Mutating a nanobody against a bacterial transcriptional regulator

The target, a transcriptional regulator from Pseudomonadota or possibly one domain of it: MHLRTIWFASMQSLAEMLSDENRALLRVIADTKPDSISALAKTTGQKSGELRRTLKKMSNCGVVELQRGRNHLRPVAKAVEFRIVILDSG

The starting nanobody: DVQLQESGGGLVQAGGSLRLSCAASGSTSSISWMGWWRQAPGKEREFVARIERSGRIYLADSVKGRFTISIDSAENTLALQMNRLKPEDTAVYYCFAVASGLYWGQGTQVTVSS

This is the structural model for those sequences.
Amino acid sequence: MHLRTIWFASMQSLAEMLSDENRALLRVIADTKPDSISALAKTTGQKSGELRRTLKKMSNCGVVELQRGRNHLRPVAKAVEFRIVILDSG
Amino acid sequence: DVQLQESGGGLVQAGGSLRLSCAASGSTSSISWMGWWRQAPGKEREFVARIERSGRIYLADSVKGRFTISIDSAENTLALQMNRLKPEDTAVYYCFAVASGLYWGQGTQVTVSS
């Protein structure tokens, strides 16, 4: 099992990426394993454009992988559970 | 874990109304989304509506203006009010919840006759 460390510049950026909505989306991806972003959009009722932007951000930090198919991208959840570590120099 | 039980399905003439209910039990405080999917014979499952913990509502274009989704937090009951029903709305309607996992009910049949 791969362990990933994701660094956020602030608690706000962390909370934005790992919001309740985004974690629910990751759970849906993991459990339904959609074949494309379009399929995920149909499952969640979100518009594909909005969903693509969200998934791209999640992919940039490594919580989602966007796998290229013939004419589409297949989203894969790389994590559904998270441990938050706050480093304290004191 | 979450357990979901649908009710309220049945036979109705076109133009009529039905109200579906979904009772949630178990770890209900962890639910982020609740909603409804439907599946007509020979078709893929189709998103109908969902409501988030925040109160945000998503509706499929095919049901906007006709269906209303709501939740009664006192009874942990999700409702789908379906008005001006069409034969095309005929399907098994499934309640779903997203929490620590994705949970589904057993489904309730809605049949709209012309």
């Amino acid at each position: 099992m791969h362990l990933r460390t994701i660094w956020f510049a602030s608690m706000q950026s962390l909370a934005e990426m790992l919001s309740d909505e985004n974690r629910a989306l990751l759970r849906v991806i993991a459990d339904t394993k959609p074949d494309s972003i379009s399929a995920l959009a149909k499952t969640t009722g979100q518009k594909s454009g909005e969903l693509r932007r969200t998934l791209k951000k999640m992919s940039n930090c490594g919580v989602v992988e966007l796998q290229r198919g013939r004419n589409h991208l297949r989203p894969v959840a790389k994590a559904v559970e998270f441990r938050i570590v706050i480093l304290d120099s004191g | 874990d979450v357990q979901l039980q649908e009710s309220g399905g049945g036979l109705v003439q076109a133009g009529g109304s039905l109200r579906l209910s979904c009772a949630a039990s178990g770890s209900t405080s962890s639910i982020s989304w609740m909603g409804w999917w439907r599946q007509a014979p020979g078709k893929e499952r189709e998103f109908v509506a969902r409501i988030e913990r925040s109160g945000r509502i998503y509706l499929a274009d095919s049901v906007k203006g006709r269906f209303t989704i709501s939740i009664d937090s006192a009874e942990n009951t999700l409702a789908l009010q379906m008005n001006r029903l069409k034969p095309e709305d005929t399907a098994v309607y499934y309640c779903f919840a997203v929490a620590s996992g994705l949970y589904w009910g057993q489904g309730t049949q809605v049949t709209v006759s012309s």

The site comprised helical target residues from D20 to T32 and from K42 to T44, followed by G45 and Q46 in a loop. Binder W33 and V98 lay against target A24 and V28, while binder W37, F47 and R50 met the stretch from target T43 to G45. Numbering runs sequentially along each chain and follows no antibody scheme.

All structures and changes in binding were computed, and none was checked by experiment. Each step mutated the reference, meaning the best design up to that point, and was compared with it.

V98->L/L102->T made the modelled interaction much weaker. Binder V98 had packed against target A24, R27 and V28, while binder L102 had rested on target D31 and hydrogen-bonded to it through the backbone. The variant had no reliable placement, so crowding at 98 and lost nonpolar surface at 102 were only possible explanations.

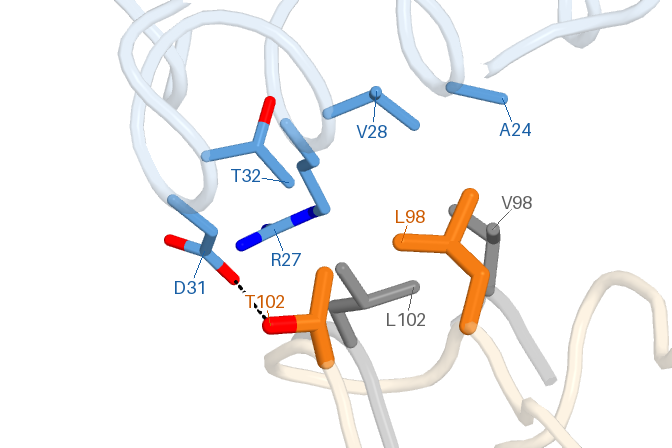
V98->L/L102->T near target A24, R27, V28 and D31, with old side chains in gray, new ones in orange and target residues in blue. Only one of the repeated predictions is pictured each time, with dashes for its possible hydrogen bonds; the discussion ignores those that don't recur across predictions.

With E52->N/Y58->M, the predicted interaction weakened greatly. Asparagine removed the negative charge that binder E52 had held near target E21, but methionine replaced the ring that had packed against target Q46. No dependable complex emerged to separate the two effects.

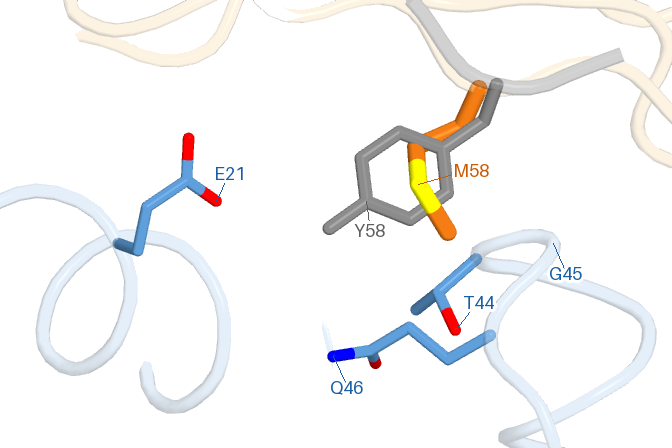
Y58->M beside target E21, T44, G45 and Q46.

S32->N/W33->L/Y58->K also gave a far weaker modelled interaction. Binder S32 had only grazed the target, whereas W33 had spanned target A24, L25, V28 and T44. Leucine probably could not cover that patch, although the position of the variant was uncertain and its other mutations may have contributed.

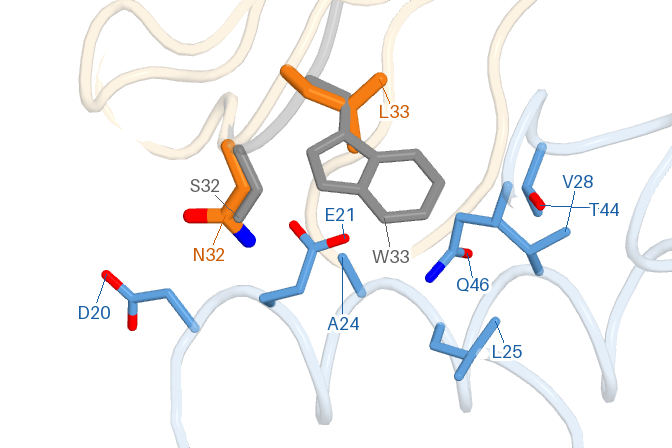
W33->L and S32->N, overlaid on the reference pose, near target D20, A24, L25, V28 and T44.

The modelled interaction became much weaker after S32->K/E52->P/Y58->F. Phenylalanine kept a ring at binder position 58, but proline constrained the CDR2 backbone and lysine added a long, charged side chain near target D20 and A24. Without a credible docked structure, the cause remained open.

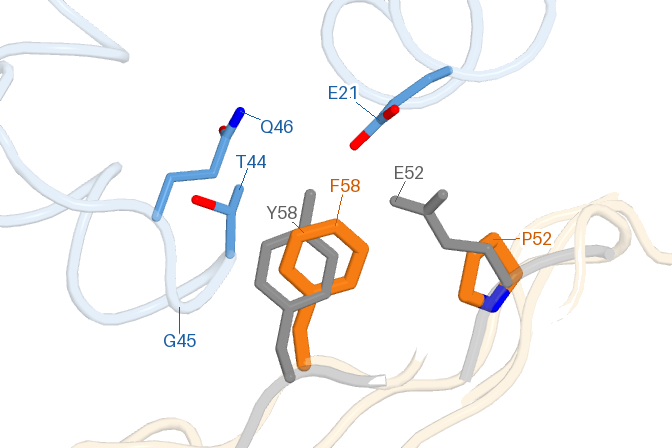
Y58->F and E52->P near target E21, T44, G45 and Q46.

S32->L/E52->S strengthened the modelled interaction. Binder L32 packed against target D20, R23 and A24, where serine had made little contact. Binder S52 only brushed target E21 and no longer set a like charge beside it. Elsewhere, binder Y58 gained a hydrogen bond to target E50, and binder L102 reached target V28. Better packing and reduced repulsion were both plausible causes, and the pair was carried into a new reference.

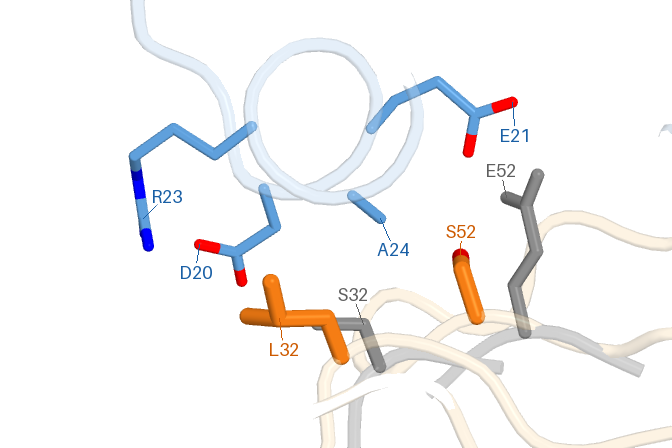
S32->L/E52->S beside target D20, E21, R23 and A24.

V98->T/S100->I left the modelled interaction weaker. Threonine resembles valine in shape but is more polar, and binder T98 kept target A24 and R27 while losing V28. Binder I100 merely preserved the backbone hydrogen bond to target R27. Binder L102 also lost V28, and binder R56 lost a salt bridge with target E50. Uncovering the nonpolar V28 was probably part of the cost.

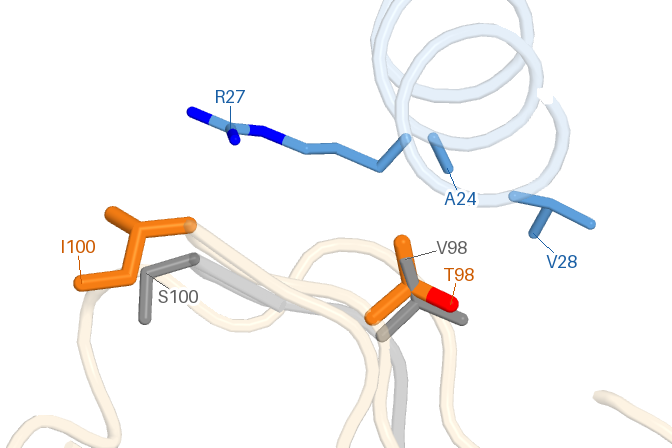
V98->T/S100->I beside target A24, R27 and V28.

For W33->S/Y58->R/S100->G, the predicted interaction was far weaker, and the binder could not be placed with confidence. In the reference, binder W33 had hydrogen-bonded to target E21 as well as covering its nonpolar patch, a span that serine could hardly match. The ring at binder position 58 was removed too, and glycine may have loosened CDR3.

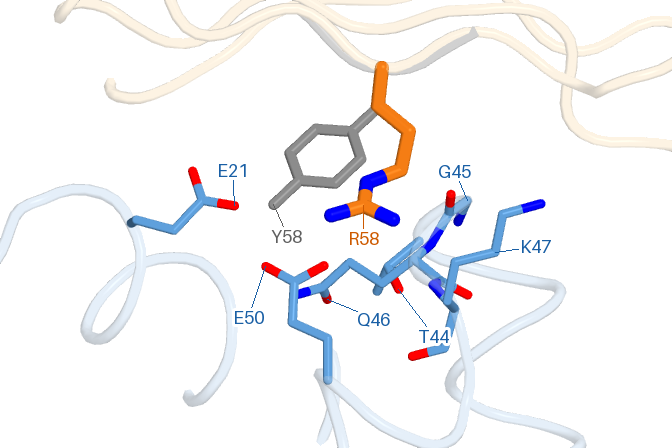
Y58->R, overlaid on the reference pose, near target E21, Q46, K47 and E50.

R50->Q/Y58->N greatly weakened the modelled interaction. Binder R50 had formed a salt bridge with target E21 and a hydrogen bond to the backbone of target T44, while binder Y58 had met target Q46 and E50. The shorter, neutral amides may have been unable to replace these contacts, but no trustworthy structure showed where they lay.

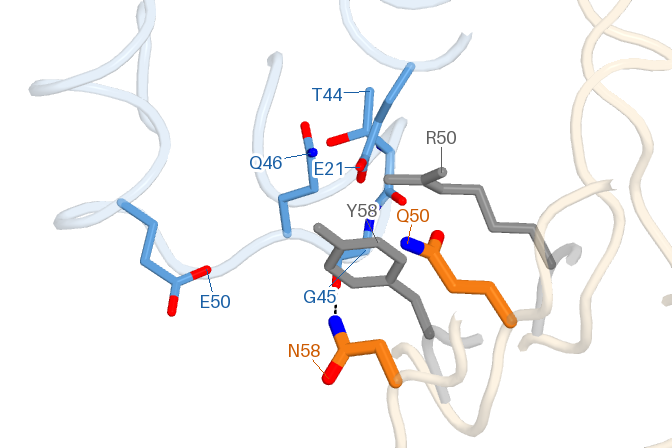
R50->Q/Y58->N near target E21, T44, Q46 and E50.

A much weaker modelled interaction followed L32->E/R53->I/Y58->W. At binder positions 32 and 53, both near target D20, the mutations added a negative charge and removed a positive one, while tryptophan enlarged position 58. Repulsion from D20 was a reasonable guess, though the arrangement of the complex was unresolved.

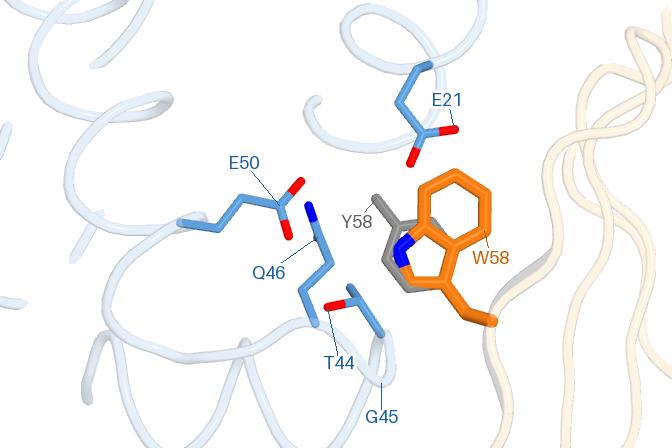
Y58->W, overlaid on the reference pose, near target E21, G45, Q46 and E50.

L32->D/Y58->L made the modelled interaction far weaker. Binder D32 gave up the packing of leucine and placed its carboxylate close to target D20. Binder L58 packed against target G45 and Q46 but could not hydrogen-bond to target E50, and the salt bridge from binder R56 to E50 also disappeared. Repulsion and lost polar contacts could both have mattered.

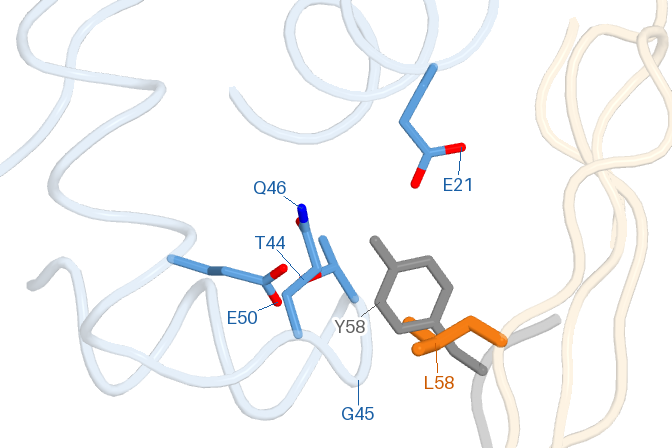
Y58->L beside target G45, Q46 and E50.

After R50->Y/R56->L, the predicted interaction was much weaker, with no convincing binding geometry. Binder R50 and R56 had paired with target E21 and E50, respectively. Neither replacement could form a salt bridge, which suggested that at least one of those pairings was valuable.

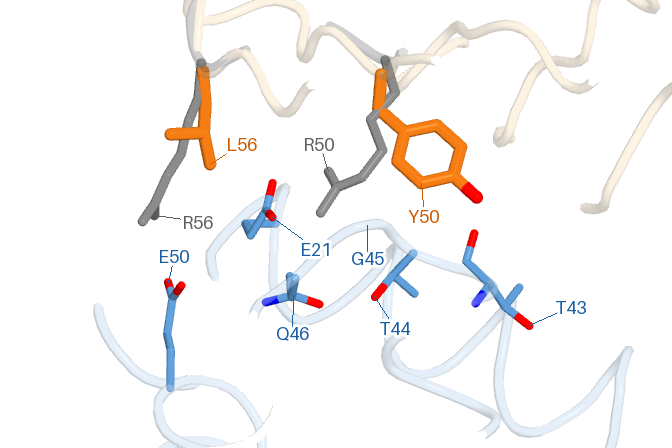
R50->Y/R56->L, overlaid on the reference pose, near target E21, T44 and E50.

S52->K/S100->V sharply weakened the modelled interaction. Lysine at binder position 52 might have complemented target E21, and the bond from binder position 100 to target R27 involved the backbone, so the old contacts did not explain the result. The larger side chains may have fitted poorly, but the structure was too uncertain to tell.

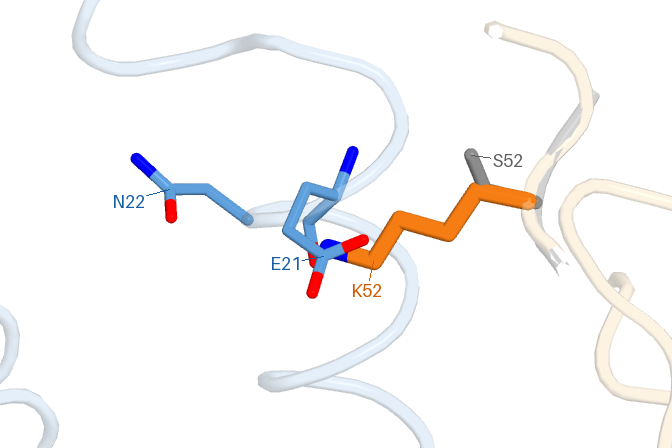
S52->K, overlaid on the reference pose, near target E21 and N22.

With S52->G/L102->I, the modelled interaction grew stronger. Binder G52 made no consistent target contact, where serine had lightly touched E21. Binder I102 packed against target V28 and D31 as leucine had, although the backbone hydrogen bond to D31 was absent from this model. The contacts offered no clear reason for the gain. Both mutations entered the reference.

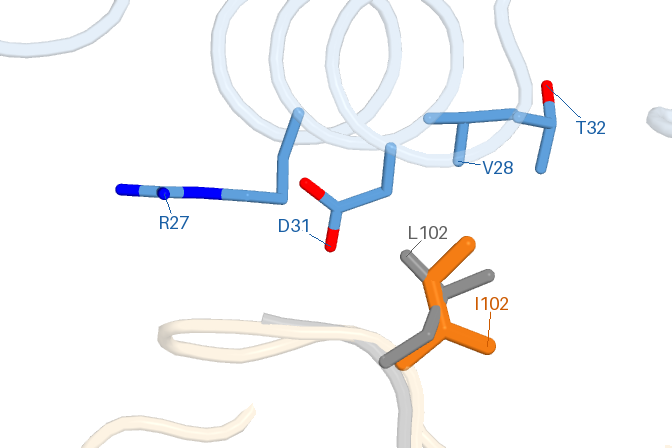
L102->I beside target R27, V28, D31 and T32.

L32->F/R50->K/Y58->H produced a weaker modelled interaction. Binder F32 covered the same target residues as leucine. Binder K50 kept the hydrogen bond to the target T44 backbone and added one to Q46, but lost the salt bridge with E21. Binder H58 retained target Q46 and lost E50. Losing contact with these glutamates may have outweighed the new bond.

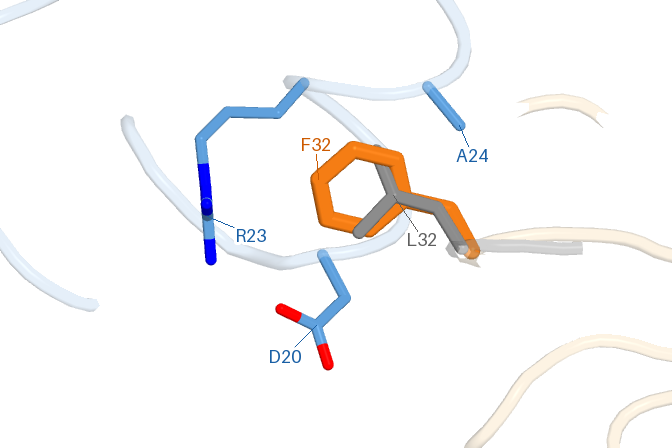
L32->F beside target D20, R23 and A24.

The predicted interaction was far weaker with L32->Y/W33->S. Binder Y32 hydrogen-bonded to target R23 but left A24, and binder S33 only grazed A24 in place of the broad coverage by tryptophan. Binder V98 lost target V28, while binder Y58 exchanged its hydrogen bond to target E50 for one to E21. Removal of the tryptophan seemed the likeliest cause, though it was never tested alone.

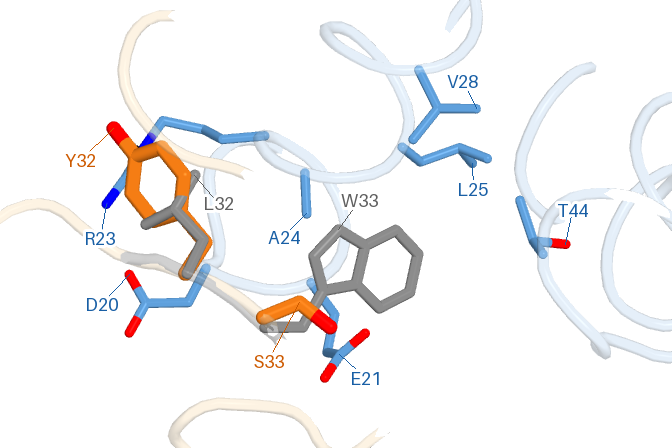
L32->Y/W33->S beside target D20, R23, A24, L25, V28 and T44.

R50->K/Y58->P/S100->A weakened the modelled interaction severely and yielded no reliable complex. Lysine at binder position 50 had already failed to hold target E21 in an earlier variant. Proline also removed the ring that had met target Q46 and E50 and may have distorted the backbone, so the effect of alanine could not be judged.

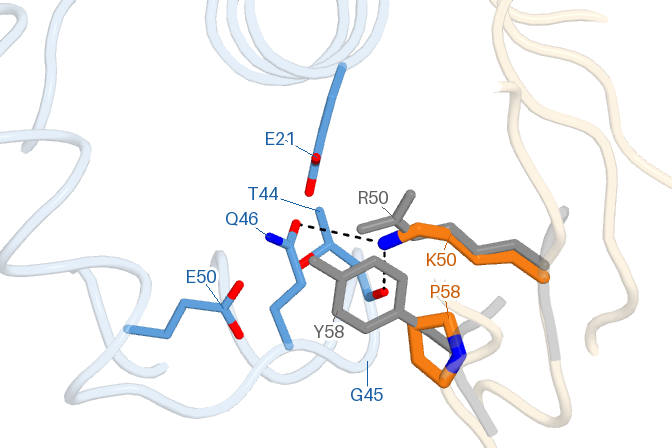
R50->K and Y58->P near target E21, T44, Q46 and E50.

R56->N/Y58->H/G101->S made the modelled interaction stronger. Binder S101 hydrogen-bonded to target D31, which glycine had scarcely touched. Binder N56 and H58 both gave up target E50, leaving N56 in light contact with target E21 and H58 with E21, G45 and Q46. The new bond may have supplied the gain, although no variant isolated it. Contact with E50 thus appeared dispensable, which pointed to position 50 as a likelier source of the loss when H58 had accompanied K50. All three mutations joined the reference.

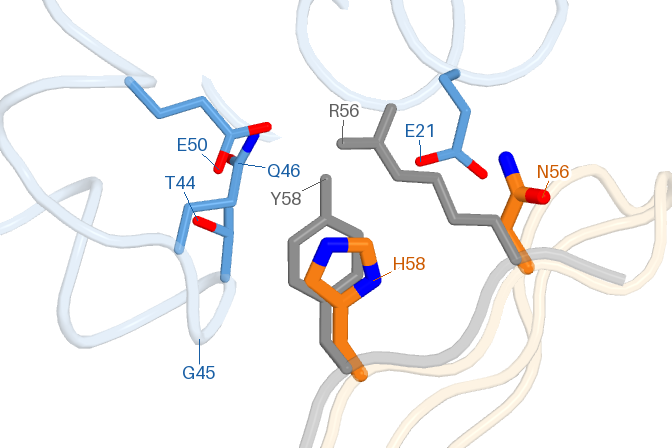
Y58->H and R56->N near target E21, G45, Q46 and E50.

R50->K/A99->V/S101->L gave a much weaker modelled interaction. Leucine removed the binder hydroxyl beside target D31, lysine replaced the arginine paired with target E21, and valine added bulk near target R27. With no well-defined placement, these effects could not be separated, and the reference was retained.

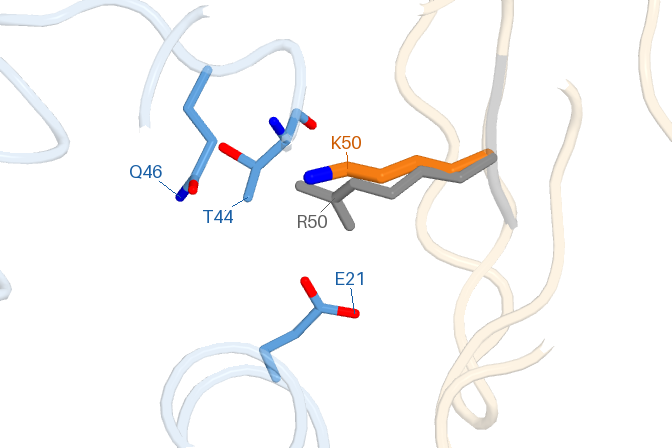
R50->K, overlaid on the reference pose, near target E21, T44 and Q46.

The best design overall carried S32->L/E52->G/R56->N/Y58->H/G101->S/L102->I: DVQLQESGGGLVQAGGSLRLSCAASGSTSSILWMGWWRQAPGKEREFVARIGRSGNIHLADSVKGRFTISIDSAENTLALQMNRLKPEDTAVYYCFAVASSIYWGQGTQVTVSS

Its predicted interaction was much stronger than that of the starting nanobody, and its interface was modelled with moderate confidence.

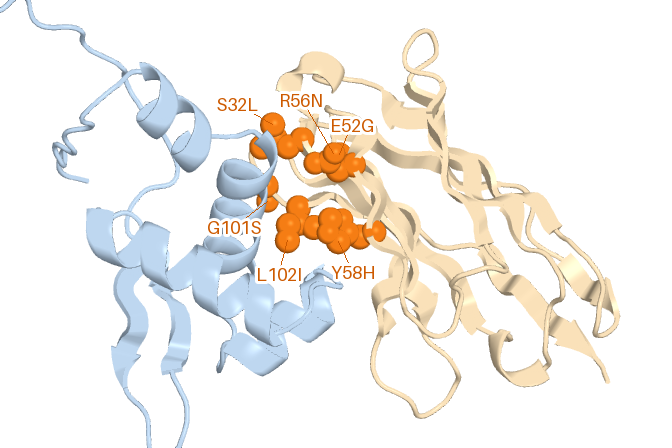
The final complex, with the target in pale blue, the binder in pale orange and the side chains that differ from the start as orange spheres.

The predictions favored nonpolar coverage of the target helix bearing A24, L25 and V28. Binder W33 supplied a broad ring that also hydrogen-bonded to target E21, flanked by L32 against target D20, R23 and A24 and by V98 and I102 against target V28. Binder W37 and F47, which were never varied, held the region from target T43 to G45.

Around this core, the models favored complementary polar groups. Binder R50 linked target E21 to the T44 backbone, and binder R53 paired with target D20 despite lying near R23. Binder S100 used its backbone to bond to target R27, while the small, polar S101 and the backbone of I102 bonded to target D31. Glycine or serine suited binder position 52, and positions 56 and 58 accepted asparagine and histidine without engaging target E50.

Because mutations always came in groups, the cautions were inferences. The predictions argued against shrinking binder W33, replacing R50 even with lysine, making position 98 larger or more polar, and placing acidic side chains at binder positions 32 or 52, next to target D20 and E21.